Scientist: The target is a DUF433 domain-containing protein from Actinomycetes: MNHPAPAFGVPAPVVAHLSPPQRRYPRDTPLLERIVVDPEIVHGRPVVRGTRMRVADVLALLAAGSSVAEILEDYPYLTEDDIRACLQYAAAQVDHAILITS

The starting antibody Fv, numbered sequentially along each chain, is: VH: QVQLQESGPGLVAPSQSLSITCTVSGFDLYPHPMNWVRQPPGKGLEWLGMIFMDLSTGYNSALKSRLSISKDNSKSQVFLKMNSLHTDDTARYYCARSRSTRFDYWGQGTTLTVSS VL: DIVLTQSPASLSASVGETVTITCRASGNINGRLAWYQQKQGKSPQLLVYSASTLFDGVPSRFSGSGSGTQYSLKINSLQPEDFGSYYCQHREGDLWTFGGGTKLEIK

Co-folded model of the target and the binder:
Amino acid sequence: MNHPAPAFGVPAPVVAHLSPPQRRYPRDTPLLERIVVDPEIVHGRPVVRGTRMRVADVLALLAAGSSVAEILEDYPYLTEDDIRACLQYAAAQVDHAILITS
Amino acid sequence: QVQLQESGPGLVAPSQSLSITCTVSGFDLYPHPMNWVRQPPGKGLEWLGMIFMDLSTGYNSALKSRLSISKDNSKSQVFLKMNSLHTDDTARYYCARSRSTRFDYWGQGTTLTVSS
Amino acid sequence: DIVLTQSPASLSASVGETVTITCRASGNINGRLAWYQQKQGKSPQLLVYSASTLFDGVPSRFSGSGSGTQYSLKINSLQPEDFGSYYCQHREGDLWTFGGGTKLEIK
Repeated sequence: MNHPAPAFGVPAPVVAHLSPPQRRYPRDTPLLERIVVDPEIVHGRPVVRGTRMRVADVLALLAAGSSVAEILEDYPYLTEDDIRACLQYAAAQVDHAILITS
Repeated sequence: QVQLQESGPGLVAPSQSLSITCTVSGFDLYPHPMNWVRQPPGKGLEWLGMIFMDLSTGYNSALKSRLSISKDNSKSQVFLKMNSLHTDDTARYYCARSRSTRFDYWGQGTTLTVSS
Repeated sequence: DIVLTQSPASLSASVGETVTITCRASGNINGRLAWYQQKQGKSPQLLVYSASTLFDGVPSRFSGSGSGTQYSLKINSLQPEDFGSYYCQHREGDLWTFGGGTKLEIK
């Protein structure tokens, strides 16, 4: 895994594997393996593996008040675990101390 | 407050193209799927097409070859383009916001007349 | 493709009456139906979705019901502001379909 950035939500770059299309996950696969950072996919923004759906896109839908079921209705290529992976990824990205410098 | 407002040319000649803009305010356009609906005078509602947050689109199969929907999130605008207009395309055109199985907000609509 | 057939096409009723409007789908739509009200000269407004869920701010005299291919919108104790047209709507994937409409007129 990459080293973390010292500022707001700036993840250290990771050389992410290109997501294979429509891949099934083995049982008990960690949720974070569902998130990919690839410079050739959406300019290196974190996305759900096998899609161009950004983690930020899923968070925006949730923040707008969409339920998981409603999101899956509009984006049926996603799964409930993909949405949980986006939440876990985002939680990890914001779980750091904020240093205020003058 | 949530507002959707359509604007278009009002009058267009047959065989030309229509461009209508839906401008939204009171909410962030970005995460919401957006739809276009028309209503000919004295008639019912006809769904035309939609655009999702990921920019994928769906269109009424009878009109698909003539329709294009796009959006510009930075301007809070959704666009409808329709080619090869007929007099039968005379209608009030609405944009609407959707979520899952429903349209929760509608614009006031703009009237298009297709006439020589 | 799902076709929605509304009935009746029009009806007349008096204030205070209870009316029921129906929507029949050409195939099973599993409760995935919404109802809209359109007053003369105005845009449509959502009343009910998922067959029976009342949209926020809609008066409780409106109710939806049904399953499979048969759905109804009921308006209890009709008020003057309820006159207008009513449409059912279904979504299948990335395609939406409206019923033909029901015009509710004051008697």

Colleague: All structures and binding outcomes here are computer predictions, not measurements.

Scientist: Is heavy Met53Tyr with light Glu92Tyr likely to hurt the interaction?

Colleague: Yes, it is predicted to hurt badly. Heavy Met53 nestles against target Met53, Asp57, Leu61 and Tyr75, with a backbone hydrogen bond to Tyr75. Tyrosine keeps only the packing on target Met53 and Tyr75, and the binder shifts, perhaps because the ring fits poorly. Light Tyr92 merely grazes target Val14.

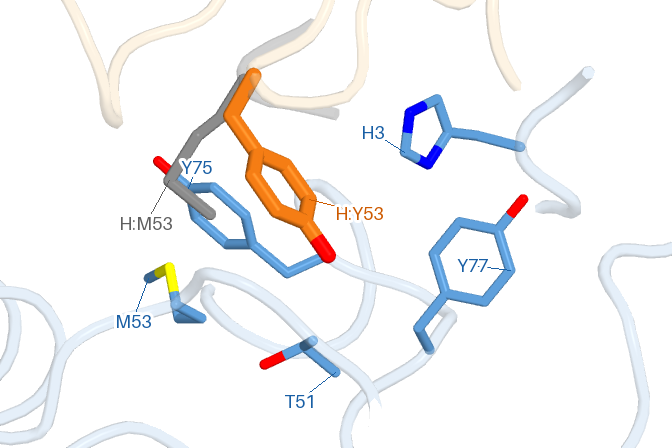
Heavy Met53Tyr near target Met53 and Tyr75, with the old binder overlaid on the new pose, the old side chain gray, the new orange and target residues blue. In every panel, a dashed line is a polar contact in that particular model; only those that persist from model to model count as bonds in the text.

Scientist: Is heavy Arg99Trp an upgrade on the starting design?

Colleague: Yes, a predicted upgrade, and it becomes the template. In CDR-H3, arginine hydrogen-bonds to the target Ala64 backbone and rests against Glu70. Tryptophan lies on target Gly65 and hydrogen-bonds to Glu70. Glycine may leave room for the flat ring, offsetting the loss of heavy Arg102's salt bridge to target Glu70.

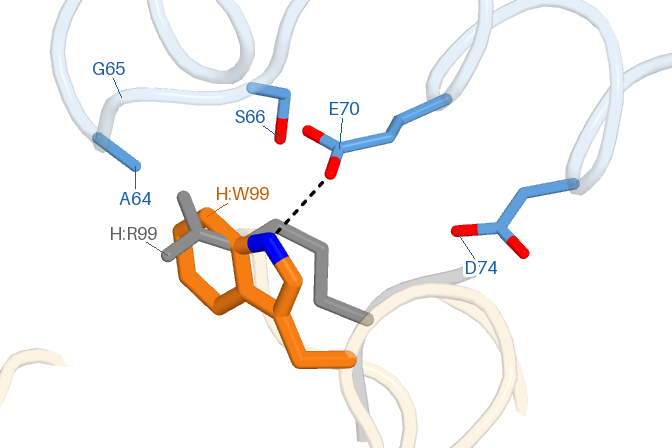
Heavy Arg99Trp beside target Ala64, Gly65 and Glu70.

Scientist: With heavy Met53Leu and Trp99Arg, does the design bind less or more avidly than the template?

Colleague: About equally, by prediction, so the template stays. Leucine loses target Met53 but keeps the other contacts, while heavy Arg99 and Arg102 both form salt bridges to target Glu70. Since arginine alone trails tryptophan in this background, leucine may make up the difference.

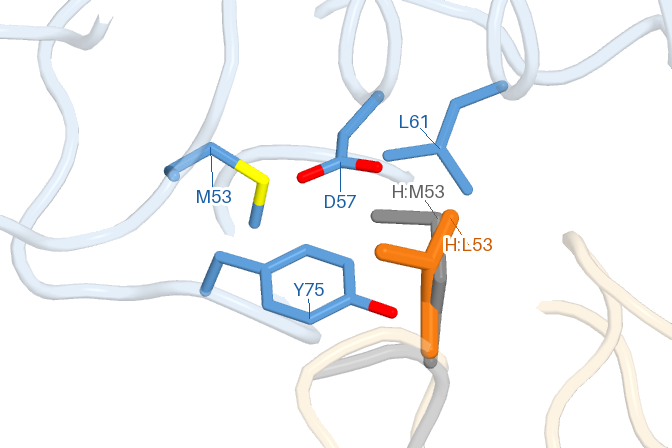
Heavy Met53Leu among target Met53, Asp57, Leu61 and Tyr75.

Scientist: What happens to affinity with heavy Asp28Ser, Trp99Arg and Asp104Leu, plus light Phe55Arg?

Colleague: Predicted affinity falls. Heavy Arg99 still engages target Gly65 and Glu70, and the other three positions have no lasting target contact before or after. Losing the ring may contribute, but indirect effects are possible too.

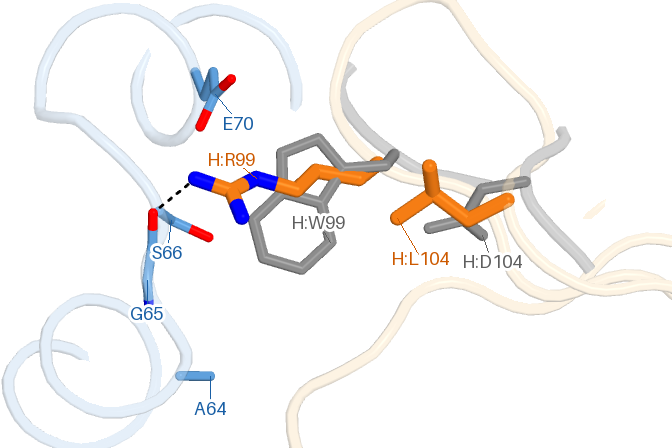
Heavy Trp99Arg and Asp104Leu, with target Gly65, Ser66 and Glu70.

Scientist: If we make heavy Pro33Ile and Met53Ile, do we lose affinity?

Colleague: No, we are predicted to gain it, and both swaps join the template. In CDR-H1, heavy Ile33 presses against target Asp74, which proline only brushes. In CDR-H2, heavy Ile53 retains all of methionine's contacts. Branched hydrophobic side chains may fit more snugly, though neither swap can take sole credit.

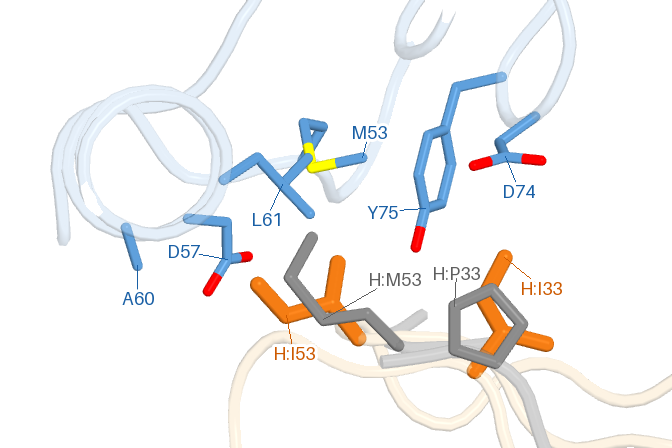
Heavy Met53Ile and Pro33Ile, with target Leu61, Asp74 and Tyr75.

Scientist: Is heavy Pro31Trp likely to harm binding?

Colleague: Yes, the expected harm is large. Proline sits against Ala60, Leu61 and Ala64 on a target helix, whereas tryptophan reaches only Asp57 and Ala60. The binder moves, and heavy Ile53 loses target Leu61 and its backbone bond to Tyr75. This spot seems too tight for so much bulk.

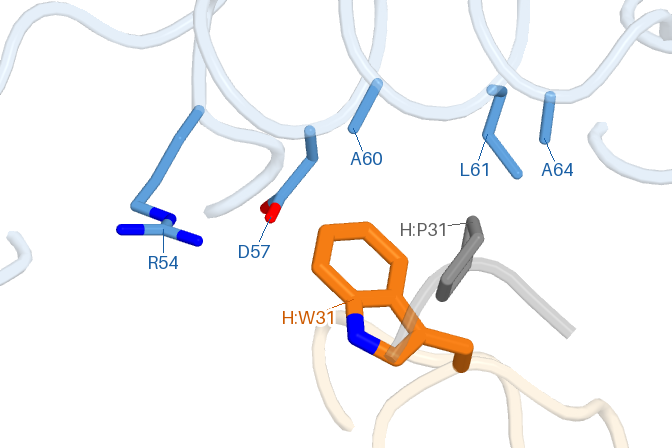
Heavy Pro31Trp beside target Asp57, Ala60, Leu61 and Ala64.

Scientist: Are heavy Tyr30Arg and Ile53Val an upgrade?

Colleague: No, a steep predicted downgrade. Heavy Tyr30 hydrogen-bonds to target Arg54 and Asp57 and leans on Ala60. Arginine gives that up and puts a positive charge near target Arg54. Valine preserves isoleucine's contacts, so the lost bonds and charge repulsion are the likelier causes.

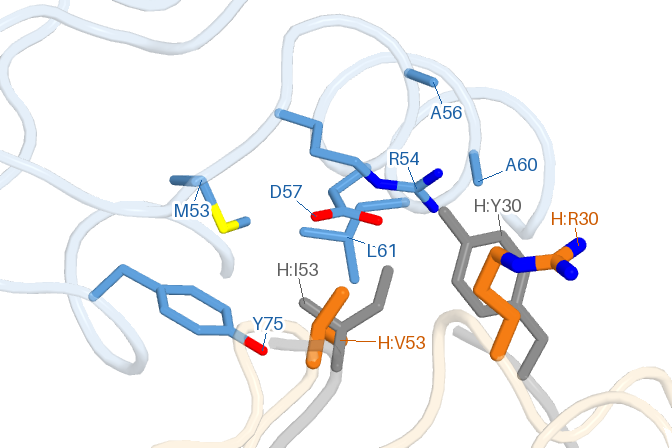
Heavy Ile53Val and Tyr30Arg, with target Arg54, Asp57 and Tyr75.

Scientist: Does a design with heavy Tyr30Met, Phe52Glu and Trp99Ser, plus light Arg91Asn, bind less or more avidly?

Colleague: Far less avidly, as modelled. It has no reliable placement, so its contacts are unknown. The swaps remove three aromatic side chains from the interface, including heavy Phe52 against target Tyr75, along with light Arg91's salt bridge to target Asp74.

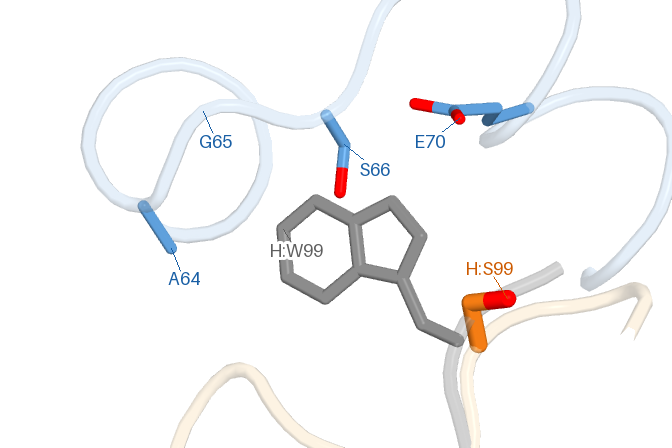
Heavy Trp99Ser, overlaid on the template's pose, near target Gly65, Ser66 and Glu70.

Scientist: What happens to affinity with heavy Ile33Leu, Asp54Asn and Ser100Gly, plus light Arg32Ser?

Colleague: Computed affinity drops sharply. Heavy Leu33 still meets target Asp74, and heavy Asn54 keeps the hydrogen bond to target Tyr77. However, target Glu73 loses both its hydrogen bond from heavy Ser100 and its salt bridge from light Arg32. Stripping that carboxylate of these partners plausibly explains much of the drop.

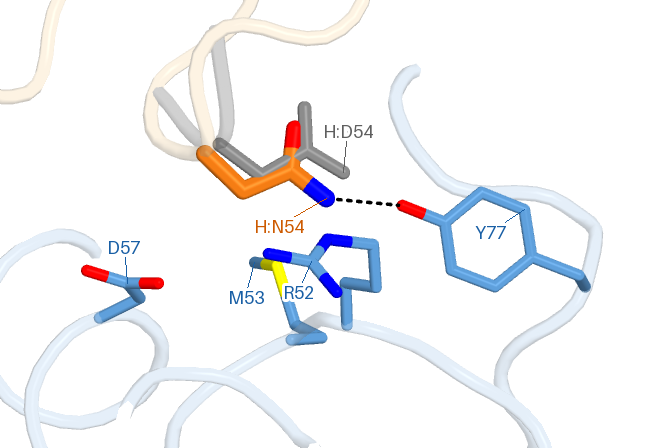
Heavy Asp54Asn near target Met53 and Tyr77.

Scientist: If we make heavy Ile33His and Ser100Asn, do we lose affinity?

Colleague: Yes, predicted affinity falls a long way. In the template, these positions touch target Glu70, Glu73 and Asp74. The replacements may fit that acidic helix poorly, but the modelled arrangement is too uncertain to show how.

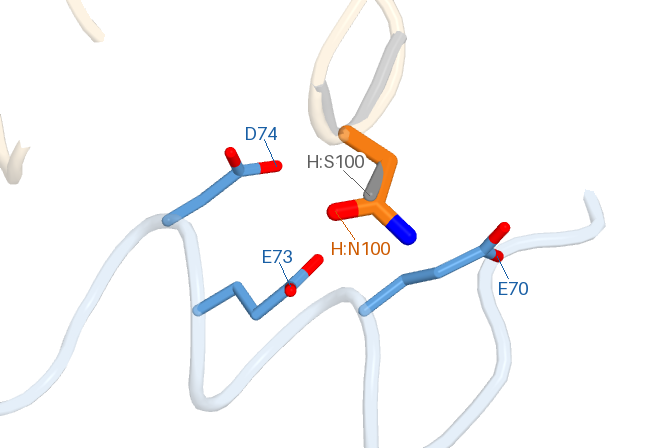
Heavy Ser100Asn, overlaid on the template's pose, beside target Glu70, Glu73 and Asp74.

Scientist: Are heavy Pro31Val, Ile53Lys, Ser100Lys and Thr101Lys likely to hurt the interaction?

Colleague: Yes, severely, according to the prediction. No dependable pose emerges. Lysines might seem suited to an acidic target, but heavy position 53 faces a largely hydrophobic patch, where burying a charge is probably costly.

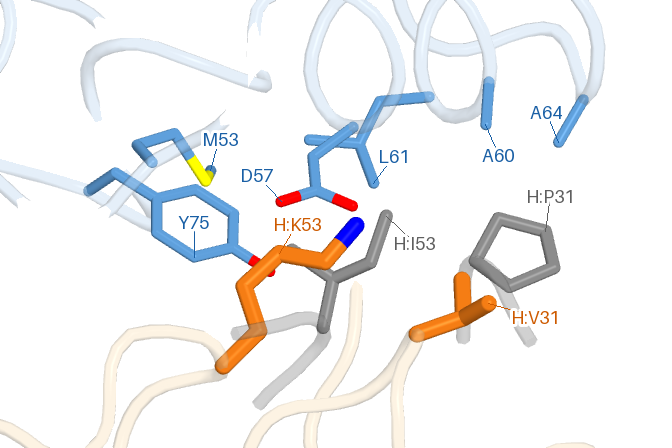
Heavy Ile53Lys and Pro31Val, with target Met53, Ala60, Leu61 and Tyr75.

Scientist: Is combining heavy Ile33Pro, Ile53Pro, Trp99Arg and Asp104Leu an upgrade?

Colleague: No, a major predicted downgrade. Heavy Pro53 touches only target Tyr75 and Tyr77, and the backbone bond to Tyr75 disappears, possibly because proline has no amide hydrogen to donate. The binder repositions, and heavy Tyr30 loses its bonds to target Arg54 and Asp57.

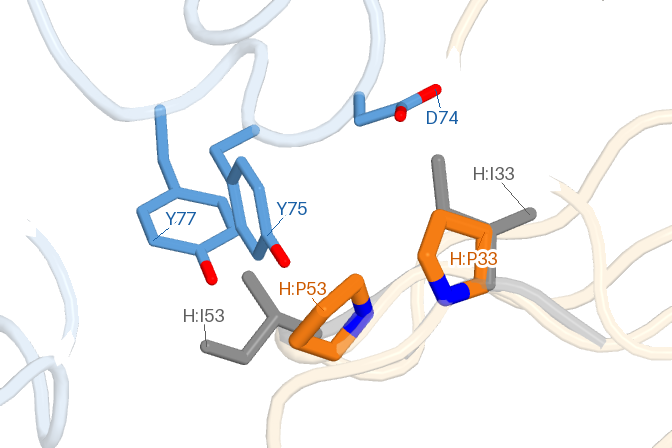
Heavy Ile53Pro and Ile33Pro near target Asp74, Tyr75 and Tyr77, with the old binder overlaid on the new pose.

Scientist: With heavy Ile33Pro, Ile53Leu, Trp99Arg and Asp104Leu, is binding less or more avid than the template's?

Colleague: Less avid, by prediction. Heavy Pro33 only skims target Asp74 and Tyr75, while heavy Leu53 loses target Met53 but keeps the backbone bond to Tyr75. Only leucine distinguishes this design from the previous one, so the milder loss favors it over proline there.

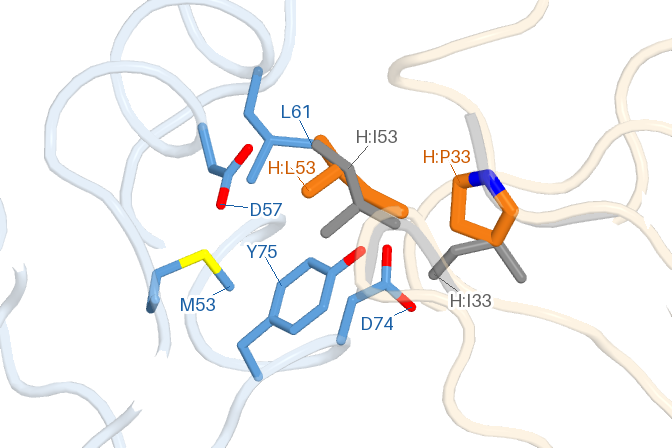
Heavy Ile53Leu and Ile33Pro near target Leu61, Asp74 and Tyr75, with the old binder overlaid on the new pose.

Scientist: What happens to affinity with heavy Trp99Arg and Phe103Met, plus light Arg32Lys and Asp94Asn?

Colleague: Predicted affinity rises, and all four swaps enter the template. Heavy Arg99 covers target Gly65, Ser66 and Glu70 as tryptophan does, trading the hydrogen bond to Glu70 for bonds to Ser66 and the Ala64 and Gly65 backbones. Light Lys32 keeps the salt bridge to target Glu73, and heavy Ser100 gains a backbone bond to target Asp74. Heavy Met103 and light Asn94 make no persistent target contact. Given arginine's mixed showing earlier, the accompanying swaps may help seat the loop.

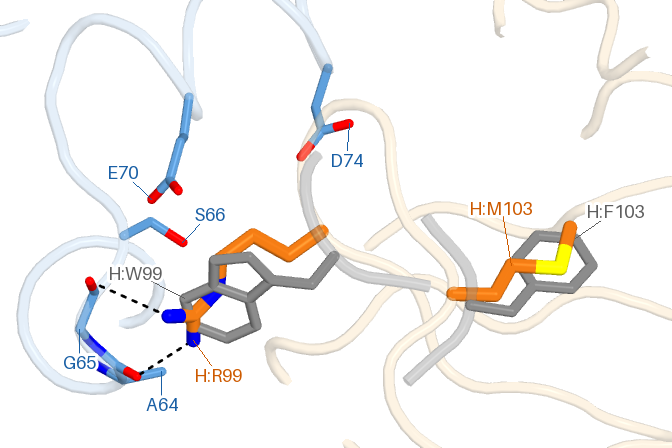
Heavy Trp99Arg and Phe103Met, with target Ala64, Gly65, Ser66 and Glu70.

Scientist: If we make heavy Arg99Asn, do we lose affinity?

Colleague: Yes, modelled affinity plunges. Asparagine holds none of arginine's contacts, probably because it is too short. Neighboring heavy Ser100 also loses its packing on target Glu70 and its backbone bond to Asp74.

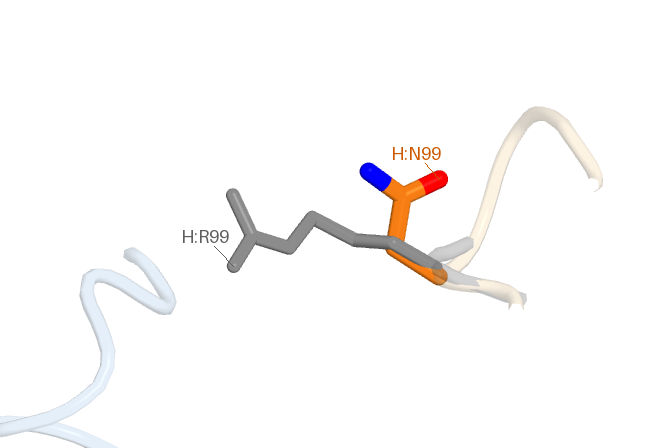
Heavy Arg99Asn, with the old binder overlaid on the new pose.

Scientist: Are heavy Pro31Tyr and Arg99Asn together likely to hurt binding?

Colleague: Yes, the predicted damage is large. Tyrosine keeps proline's contacts with target Ala60 and Ala64, but asparagine just grazes target Asp74. Heavy Tyr30's bond to target Arg54 and heavy Arg102's salt bridge to target Glu70 also go. Asparagine alone is already costly, so tyrosine's share is unclear.

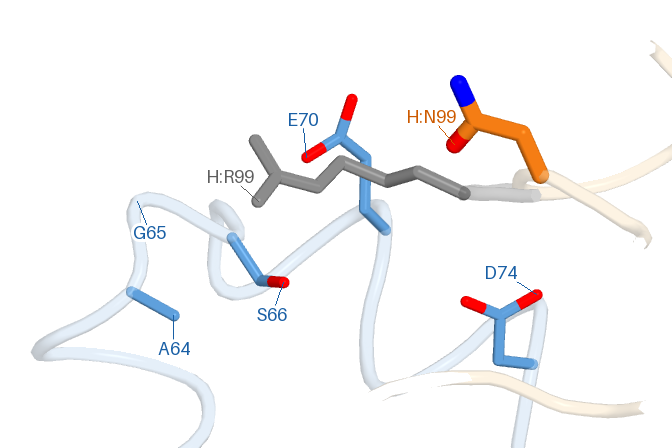
Heavy Arg99Asn, with target Gly65, Ser66, Glu70 and Asp74.

Scientist: Which design comes out best overall?

Colleague: The current template, predicted to bind far better than the start. It carries heavy Pro33Ile, Met53Ile and Phe103Met with light Arg32Lys and Asp94Asn, and heavy position 99 is back to arginine.

Its sequence is: VH: QVQLQESGPGLVAPSQSLSITCTVSGFDLYPHIMNWVRQPPGKGLEWLGMIFIDLSTGYNSALKSRLSISKDNSKSQVFLKMNSLHTDDTARYYCARSRSTRMDYWGQGTTLTVSS VL: DIVLTQSPASLSASVGETVTITCRASGNINGKLAWYQQKQGKSPQLLVYSASTLFDGVPSRFSGSGSGTQYSLKINSLQPEDFGSYYCQHREGNLWTFGGGTKLEIK

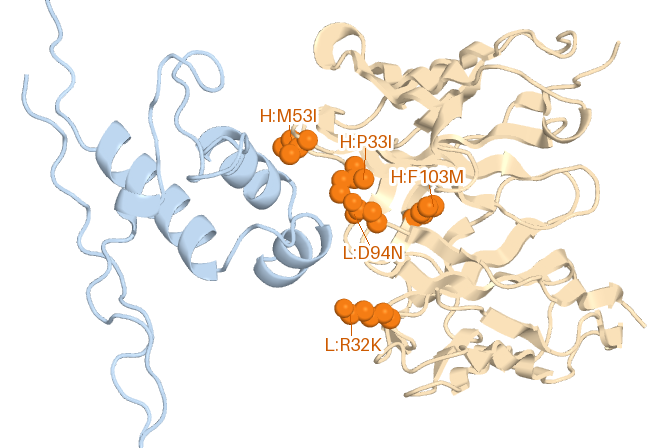
The final complex, with the target pale blue, the binder pale orange and side chains that differ from the start as orange spheres.

Scientist: What does this target want from a binder?

Colleague: The predictions favor an aliphatic side chain, such as isoleucine, at heavy 53 against target Met53, Leu61 and Tyr75, with its backbone bond intact. Nearby, they favor heavy Ile33 on target Asp74 and Tyr75, compact heavy Pro31 on target Ala60 and Ala64, and heavy Tyr30 bonding to target Arg54 and Asp57.

Heavy 99 appears to need enough reach for target Gly65 and Glu70, supplied by arginine or tryptophan depending on the surrounding sequence. The favored design also pairs target Glu70, Glu73 and Asp74 with heavy Arg102, light Lys32 and light Arg91 respectively, with small, polar heavy Ser100 alongside.

The predictions argue most directly against tryptophan at heavy 31, proline at heavy 53 and asparagine at heavy 99. Combined swaps also suggest avoiding tyrosine or lysine at heavy 53, a positive charge beside target Arg54, and the removal of partners from the target's acidic helix.